# Mutating a nanobody against a Ceratobasidium BTB/POZ domain

The target is the BTB (BR-C, ttk and bab)/POZ (Pox virus and Zinc finger) domain from Ceratobasidium sp. AG-Ba.

Target sequence: MQSSSTPAPDAKASSSEDKSSSEFNADNEHKVHFYNDGNIVLNLQGRLFRVHKSVLSLHSRVFSDMFSLALPPSDAEDADEVQLHDDALKFARVLDALYKGM

Starting nanobody, numbered sequentially along the chain: QVQLVESGGGLVQAGGSLRLSCAASESLSSLYLVGWFRQAPGPEREFVATILIAFGITYYRNSVKGRFTISRDNAKNTVYLQMNNMKPEDTAVYYCAAIPRYYYDSERRFGYWGQGTQVTVSS

Predicted complex (target, then binder):
């Protein structure tokens, strides 16, 4: 059972790239983490998530610090925006964990 | 102890652009968050934008998103605020401020402040 790392044909790098693009719609919005009631937009080099400040703040001191400097909620027209340089699929896995409670 | 010096303020017509610079006396890697704040006539200072130095994560007040861009140049120990499509309500003294990386847990607020630079947008 000690097979080498010889790759199977269907495990080529192209399949991982296809999985990447399938999580975002034509407007670059994530198909799962784009909530109608979200109050913060995360922009990862054009790929968008719309999520909740409270969820991010509960699980991340970085976001808690950033949002504690925000003005009072009288700014109600459009959601604030955070721009990230991280990989969008990697960050989607983080959001999976935060919203699933795992 | 980090010293911050703002420059690039001035008079600009509505719709115009300005670029503010915040030069730090030490490497930016010694900082956790750097932000731009502004104070118009009146007592309240308001948040404009911040950048998390280690990761380049940026956060913007809603009223400036799409018009203002915060960025950094680690080689020059400088943080910038590019202000485009400026409006009269952007008129204020702009301050650069920072949270040190070393004292992150014990100093969870902006403890280092520049002297400010005046920005005036004429209509």
């Amino acid at each position: 059972m000690q097979s080498s790392s010889t790759p199977a044909p269907d495990a080529k790098a192209s399949s991982s790239e296809d999985k990447s693009s399938s999580e975002f719609n034509a407007d670059n919005e994530h198909k799962v983490h784009f909530y109608n009631d979200g109050n913060i937009v995360l922009n990862l080099q054009g790929r968008l998530f719309r999520v909740h400040k409270s969820v991010l703040s509960l699980h991340s001191r970085v976001f808690s610090d950033m949002f504690s400097l925000a003005l009072p909620p009288s700014d109600a027209e459009d959601a604030d925006e955070v721009q990230l340089h991280d990989d969008a699929l990697k960050f989607a896995r983080v959001l999976d964990a935060l919203y699933k409670g795992m | 102890q980090v010293q911050l010096v703002e420059s690039g303020g001035g008079l600009v017509q509505a719709g115009g652009s300005l670029r503010l610079s915040c030069a730090a006396s030490e490497s930016l890697s010694s900082l956790y968050l750097v932000g731009w704040f502004r104070q118009a006539p009146g007592p309240e200072r308001e948040f404009v934008a911040t950048i998390l130095i280690a990761f380049g994560i940026t956060y913007y007040r809603n009223s400036v998103k799409g018009r203002f861009t915060i960025s950094r140049d680690n080689a020059k120990n400088t943080v910038y605020l590019q202000m485009n499509n400026m409006k009269p309500e952007d008129t204020a003294v702009y301050y650069c401020a920072a949270i040190p990386r070393y004292y992150y847990d014990s100093e969870r607020r902006f403890g280092y402040w520049g002297q400010g630079t005046q920005v005036t947008v004429s209509s």

Every structure and binding outcome described here is computed, not measured.

## 1. Tyr59→Asp

Tyr59 sits in the binder's CDR2, with no assignable contacts because the starting design has no reliable placement on the target. The Tyr59→Asp variant is predicted to be a weaker binder than the start. It too lacks a dependable pose, so no contact explains the loss.

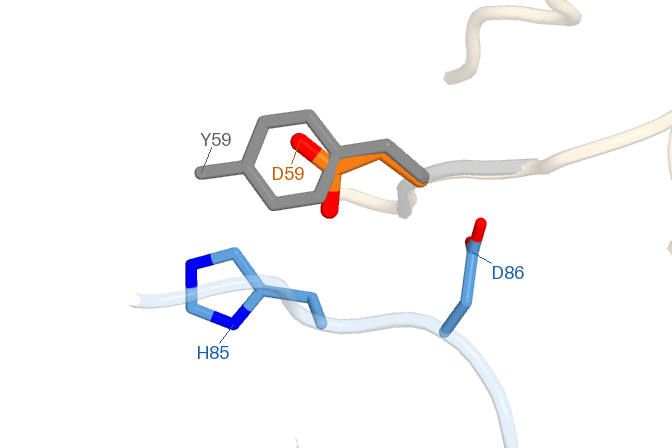
Tyr59→Asp near target His85 and Asp86, with the old side chain gray, the new one orange and target residues blue. Throughout, dashed lines are the polar contacts of just the one model drawn; the description keeps to bonds found in a majority of the models.

## 2. Tyr32→Met and Asp105→Asn

Neither Tyr32 in CDR1 nor Asp105 in CDR3 has a defined partner. Under these mutations, the modelled interface becomes weaker. A ring and a negative charge go together, and the still uncertain pose cannot tell us which matters.

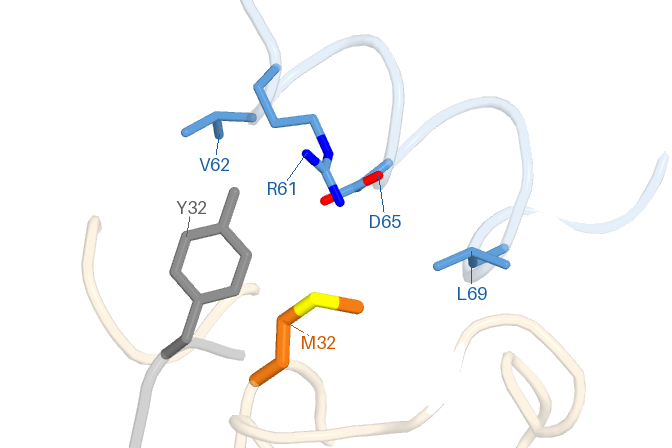
Tyr32→Met with target Arg61, Val62, Asp65 and Leu69.

## 3. Arg108→His

Arg108 is another CDR3 residue whose contacts are unknown at this stage. The model estimates that Arg108→His diminishes binding. Histidine is shorter and mostly uncharged, but the complex remains too ill-defined to show why that hurts.

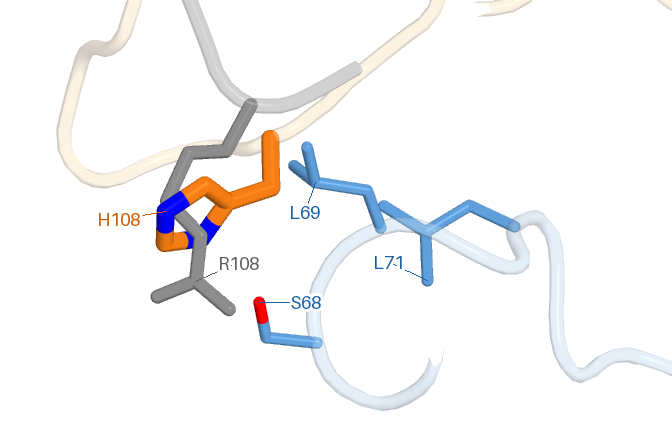
Arg108→His with target Ser68, Leu69 and Leu71.

## 4. Tyr32→Phe

This mutation removes only the hydroxyl of the binder's Tyr32, still without known partners. With it, predicted binding is compromised. No trustworthy pose emerges to offer a reason, and the starting sequence stays in place.

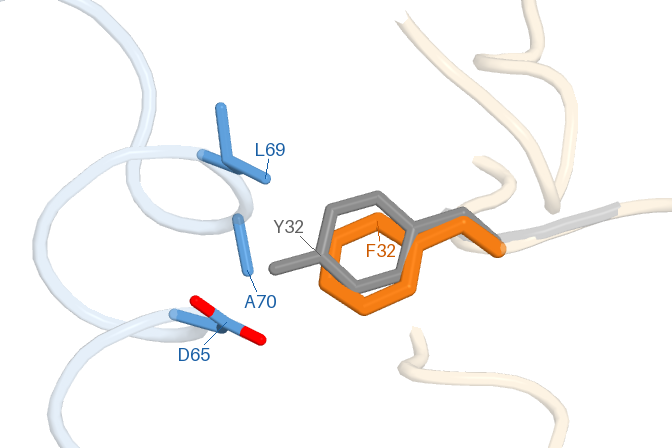
Tyr32→Phe with target Asp65, Leu69 and Ala70.

## 5. Tyr104→Pro

Tyr104 lies in CDR3, again with no contacts to go on. The binder bearing Tyr104→Pro is predicted to stick better than the start, and becomes the best design so far. The complex now has a credible pose, although Pro104 makes no lasting contact with the target. Proline restricts the backbone, so it may help by shaping the loop.

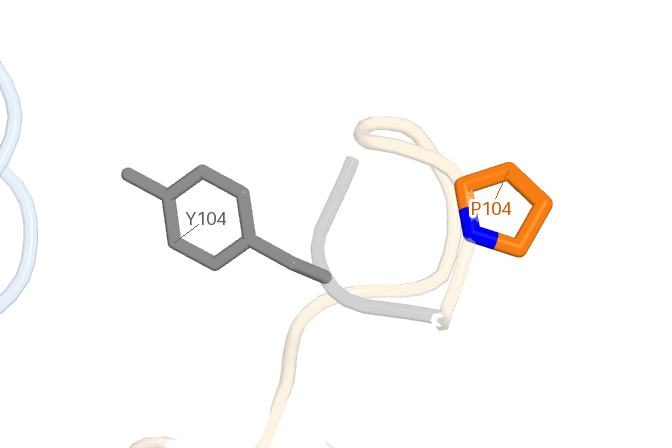
Tyr104→Pro, with no target residue close enough to draw.

## 6. Leu33→Asn

Leu33 in CDR1 just grazes target Met66 and Leu69. The Leu33→Asn variant is predicted to be a far weaker binder than the best design so far. The defined pose disappears. A polar amide probably suits this greasy helix face poorly, though such light contacts suggest that leucine may also support the binder's own loops.

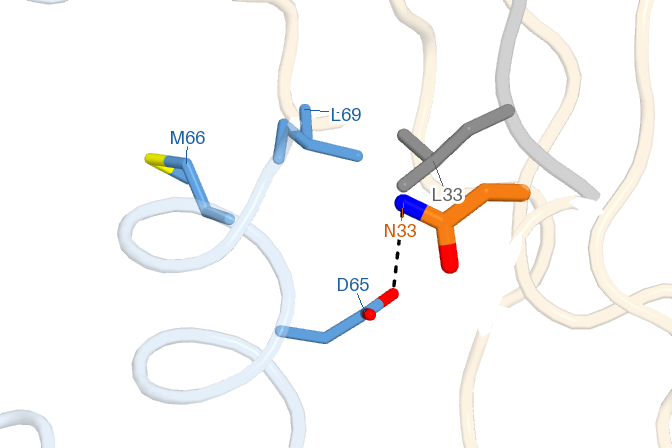
Leu33→Asn with target Asp65, Met66 and Leu69.

## 7. Asp105→Gly and Phe110→Leu

In CDR3, Asp105 forms a salt bridge with target Arg61, and Phe110 packs against target Leu69. Under this pair, the modelled interface becomes far weaker. No reliable placement survives. Glycine may loosen the loop and leucine may cover Leu69 less well than a ring, but the effects cannot be separated.

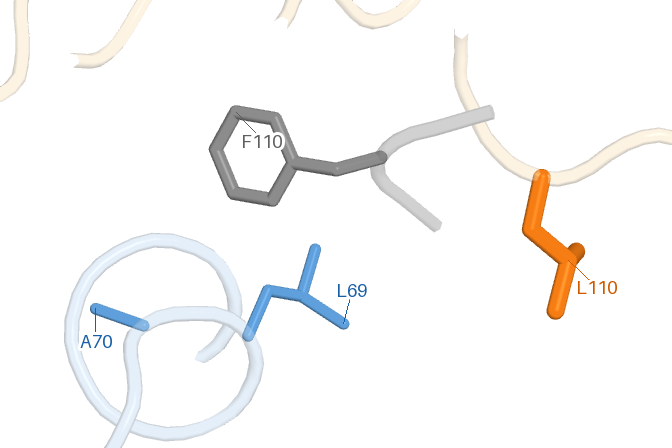
Phe110→Leu with target Leu69 and Ala70.

## 8. Tyr59→Arg and Ile99→Leu

The binder's Tyr59 now nestles among target Met66, Phe67, Ala70, Asp80 and Val82, hydrogen-bonding to Asp80, while Ile99 in CDR3 rests on target Leu69. The model estimates that these mutations diminish binding.

Leu99 keeps the Leu69 contact. Arg59 packs only on Val82, hydrogen-bonds to the Met66 backbone and brings its positive charge near target Lys53. Lost aromatic packing and repulsion plausibly outweigh a new hydrogen bond from binder Tyr103 to target Asp65.

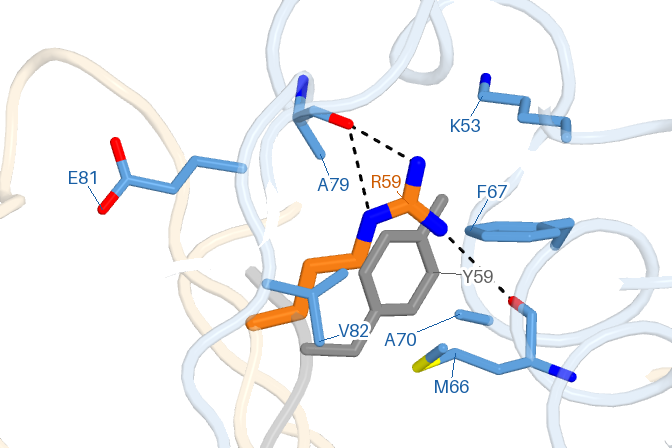
Tyr59→Arg with target Lys53, Met66, Phe67, Ala70 and Val82.

## 9. Leu52→Ala and Arg108→Gly

Leu52 in CDR2 packs against target Val62. The binder's Arg108 pairs with target Asp65 but also lies near the like charge of target Arg61. With both trimmed, predicted binding is greatly improved, and this becomes the best design so far.

Ala52 only brushes Val62 and Met66, and Gly108 hardly reaches Asp65. The gains are elsewhere: binder Tyr32 hydrogen-bonds to the target's Arg61 backbone, Phe47 meets target Leu69, and Thr50 meets target Met66. Less bulk may let the helix settle closer, though neither mutation is tested alone.

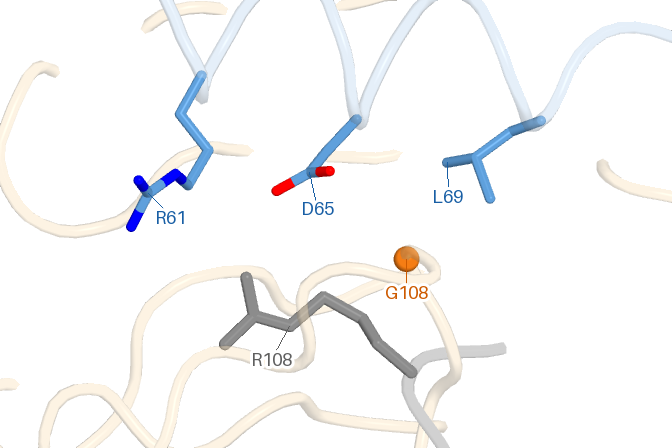
Arg108→Gly with target Arg61, Asp65 and Leu69.

## 10. Tyr32→Phe and Ala52→Pro

The binder's Tyr32 packs on target Val62 and Asp65, hydrogen-bonding to Asp65 and the target's Arg61 backbone. Ala52 lightly touches target Val62 and Met66. The binder bearing both mutations is predicted to stick far worse than the best design so far. It has no settled pose. Phenylalanine lacks the hydroxyl and proline could distort CDR2, but the blame cannot be apportioned here.

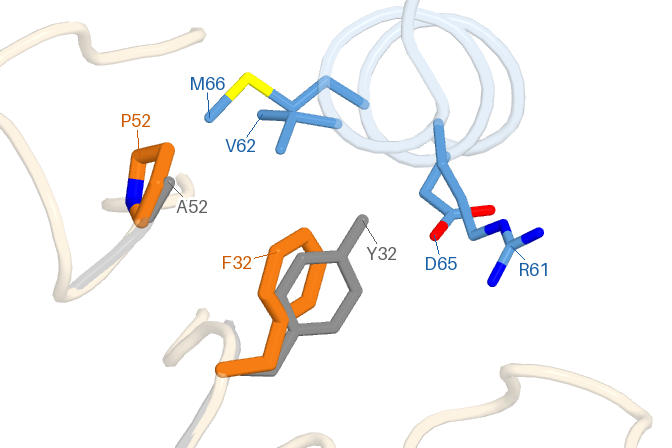
Tyr32→Phe and Ala52→Pro with target Arg61, Val62, Asp65 and Met66.

## 11. Tyr59→Val

The binder's Tyr59 still spans the target pocket from Met66 and Phe67 to Asp80 and Val82. The Tyr59→Val variant is predicted to be a weaker binder than the best design so far.

Val59 touches target Met66, Leu71 and Val82, but misses Phe67 and cannot hydrogen-bond to Asp80. The pose shifts, moving binder Phe47 and Thr50 off target Leu69 and onto Leu71 and Ala70, respectively. Hydrophobicity alone seems insufficient without tyrosine's reach and polar tip.

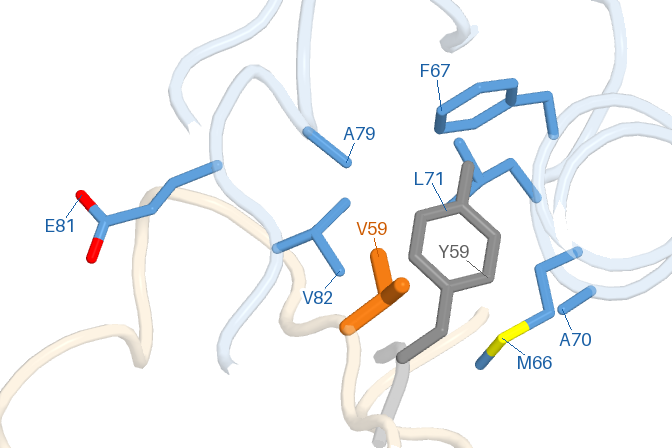
Tyr59→Val with target Met66, Phe67, Leu71 and Val82.

## 12. Tyr32→Leu and Tyr59→His

These mutations replace two binder tyrosines that both pack and hydrogen-bond, Tyr32 at target Asp65 and Tyr59 at target Asp80. Under them, the modelled interface becomes far weaker. The binder no longer docks convincingly. Leucine has no polar group and histidine has less reach, so both anchors may suffer.

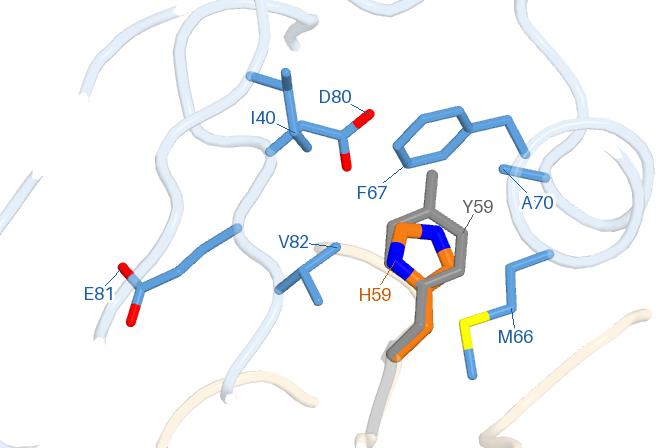
Tyr59→His with target Ile40, Met66, Phe67, Asp80 and Val82.

## 13. Asp105→Pro and Gly108→Arg

In CDR3, Asp105 by now has no persistent partner and Gly108 only skims target Asp65. The model estimates that this pair greatly boosts binding, making it the best design so far.

The restored Arg108 regains its salt bridge to Asp65, despite target Arg61 nearby, and Pro105 accepts a backbone hydrogen bond from that arginine. Binder Tyr59 reaches target Ile40, while binder Tyr60 pairs backbones with target Glu81 and packs on Gln83. Binder Tyr32 loses its bond to the target's Arg61 backbone, and binder Lys65 its salt bridge to Glu81.

A stiffer loop may present Arg108 better, though the credit is shared. Its return also hints that Ala52 drove the gain in variant 9.

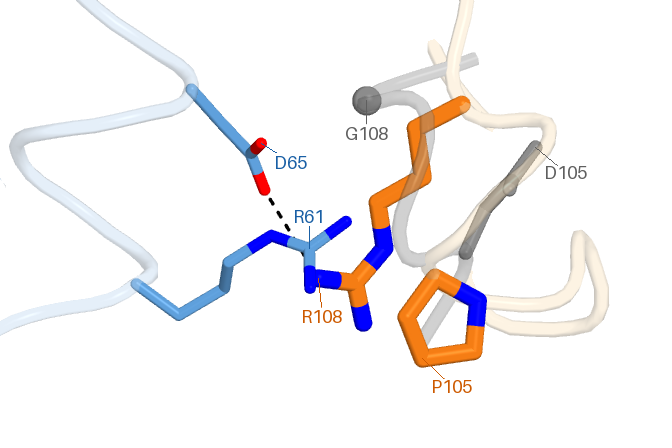
Gly108→Arg and Asp105→Pro with target Arg61 and Asp65.

## 14. Tyr32→Phe and Ile51→Thr

The binder's Tyr32 packs on target Val62 and Asp65 and hydrogen-bonds to the latter, while Ile51 in CDR2 scarcely meets target Met66. With these mutations, predicted binding is essentially untouched, and they are not kept.

Phe32 preserves the packing, and Thr51 makes no steady contact. Binder Tyr103 now hydrogen-bonds to Asp65, perhaps replacing the lost bond, and binder Glu46 meets target Pro72. The hydroxyl seems dispensable in this setting, which casts suspicion on Pro52 in variant 10.

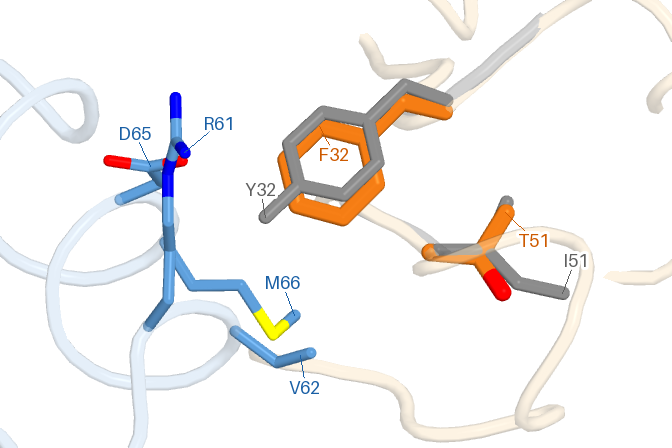
Tyr32→Phe and Ile51→Thr with target Arg61, Val62, Asp65 and Met66.

## 15. Tyr59→Trp and Arg108→Lys

The binder's Tyr59 now hydrogen-bonds to both target Lys53 and Asp80 from its pocket, and Arg108 pairs with target Asp65. The binder bearing these mutations is predicted to stick far worse than the best design so far.

Lys108 keeps the salt bridge. Trp59 packs widely, reaching target Leu71 and Pro72, but loses Ile40 and both hydrogen bonds. Binder Tyr60 and Asn62 also lose their links to target Glu81, Asp78 and Asp80. The larger ring probably pries this segment away, although lysine may contribute.

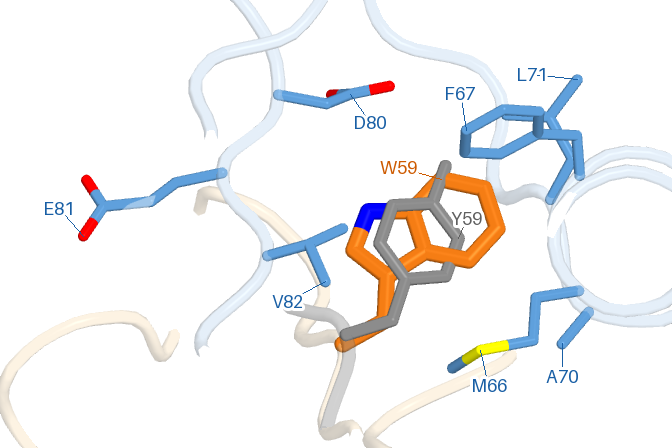
Tyr59→Trp with target Met66, Phe67, Leu71, Asp80 and Val82.

## 16. Gly56→Thr and Ile57→Leu

In CDR2, Gly56 sits at the fringe of target Gln83 and His85, and Ile57 packs on target Met66 and Leu84. This variant is predicted to be a weaker binder than the best design so far.

Thr56 packs on His85, and Leu57 adds target Phe63 and Val82. However, binder Tyr59 moves toward target Ala79, losing Ile40 and Asp80. The extra packing apparently comes at the expense of a more valuable anchor.

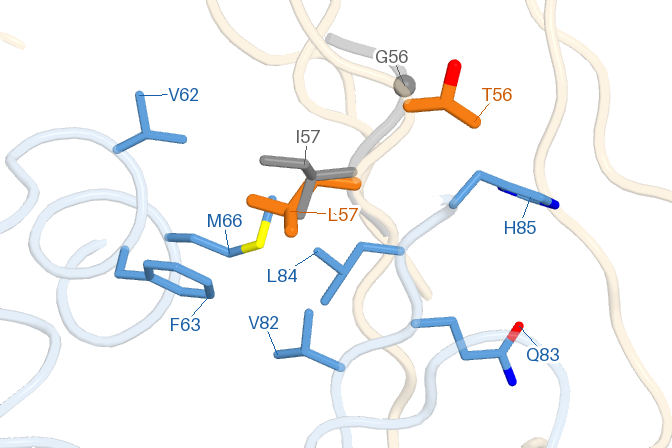
Ile57→Leu and Gly56→Thr with target Phe63, Met66, Val82, Leu84 and His85.

## 17. Phe110→Tyr

Phe110 in CDR3 lies against target Leu69. Under Phe110→Tyr, the modelled interface becomes stronger, and this is now the best design so far. The ring keeps its Leu69 contact, and the binder's framework Glu46 gains one with target Pro72. The hydroxyl has no evident target partner, so the contacts only partly explain the gain.

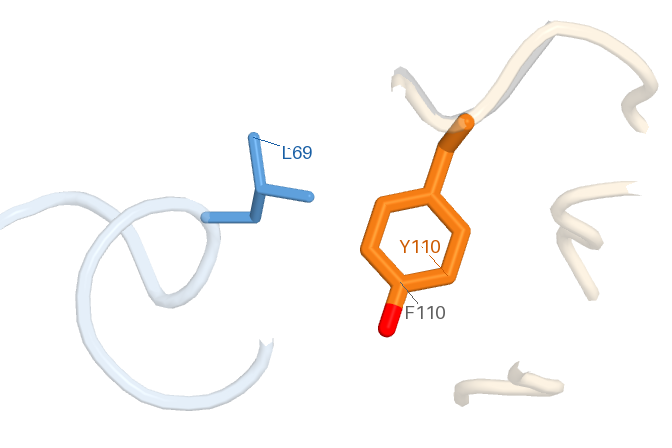
Phe110→Tyr with target Leu69.

## 18. Pro105→Gln and Arg109→Thr

Pro105 and Arg109 in CDR3 make only glancing contact here, with target Arg61 and Leu69 respectively. The model estimates that this pair leaves binding about unchanged, and it is not carried forward.

Gln105 finds no stable partner, Thr109 still grazes Leu69, and binder Arg108 now packs on target Arg61. Both positions look peripheral, and proline at 105 appears not to be essential.

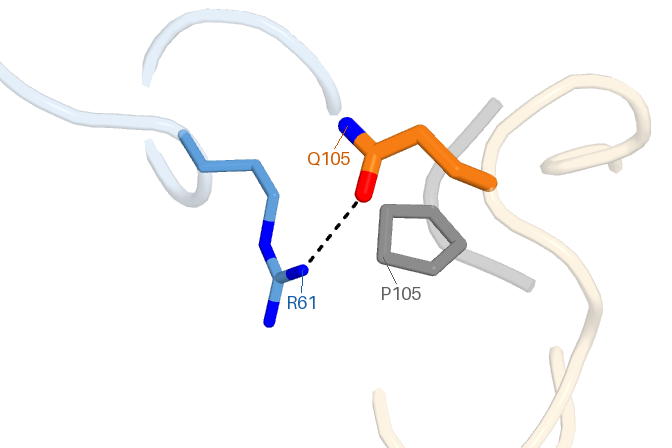
Pro105→Gln with target Arg61.

## 19. Pro100→Arg and Tyr110→Glu

In CDR3, Pro100 has no regular target contact, while Tyr110 covers target Leu69. With these mutations, predicted binding is compromised.

Neither new residue engages the target consistently. Binder Leu33 and Thr50 lose target Met66, and binder Tyr32 loses target Val62, despite a few new contacts elsewhere. Glutamate is probably a poor partner for Leu69, and removing proline may also alter the loop.

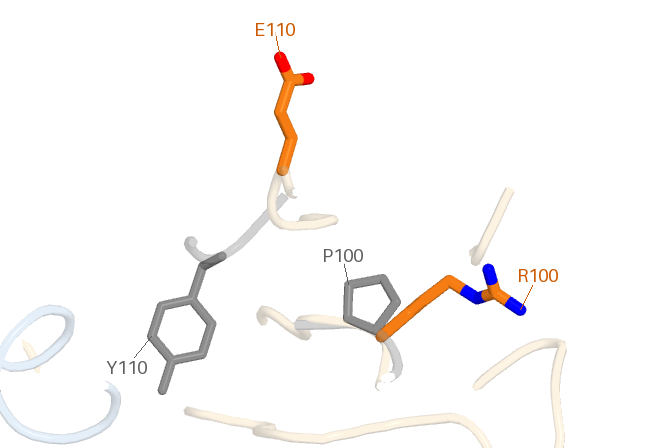
Tyr110→Glu and Pro100→Arg, with no target residue close enough to draw.

## The resulting design

The best design overall is variant 17, which carries Leu52→Ala, Tyr104→Pro, Asp105→Pro and Phe110→Tyr, with Arg108 restored. It has a confidently modelled interface and is predicted to bind far better than the start.

Final sequence: QVQLVESGGGLVQAGGSLRLSCAASESLSSLYLVGWFRQAPGPEREFVATIAIAFGITYYRNSVKGRFTISRDNAKNTVYLQMNNMKPEDTAVYYCAAIPRYYPPSERRYGYWGQGTQVTVSS

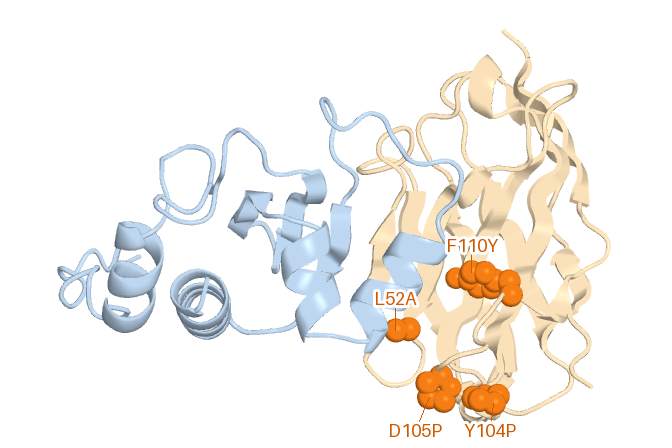
The final complex, with the target pale blue, the binder pale orange and side chains that differ from the start as orange spheres.

## What this target wants from a binder

Above all, the predictions favor tyrosine at binder position 59. Its ring packs among target Ile40, Met66, Phe67, Ala70 and Val82, while its hydroxyl reaches Lys53 and Asp80. Every variant replacing it fares worse, whether the substitute is smaller, larger or charged. Beside it, binder Thr58 and Tyr60 pair backbones with target Gln83 and Glu81, and binder Asn62 and Lys65 hold the target loop around Asp78.

Along the target helix, the predictions favor largely nonpolar cover: binder Leu33, Thr50 and Ile57 on Met66, rings at 32 and 55 on Val62, and tyrosine at 110 on Leu69. Target Asp65 takes a hydrogen bond from binder Tyr32 and a salt bridge from Arg108. Alanine at binder position 52 and proline at 104 seem to help the fit indirectly.

The predictions argue against a polar residue at binder position 33 and, less certainly, proline at 52 or a nonaromatic residue at 110. Extra contacts are best avoided if they disturb Tyr59 or the backbone pairing beside it.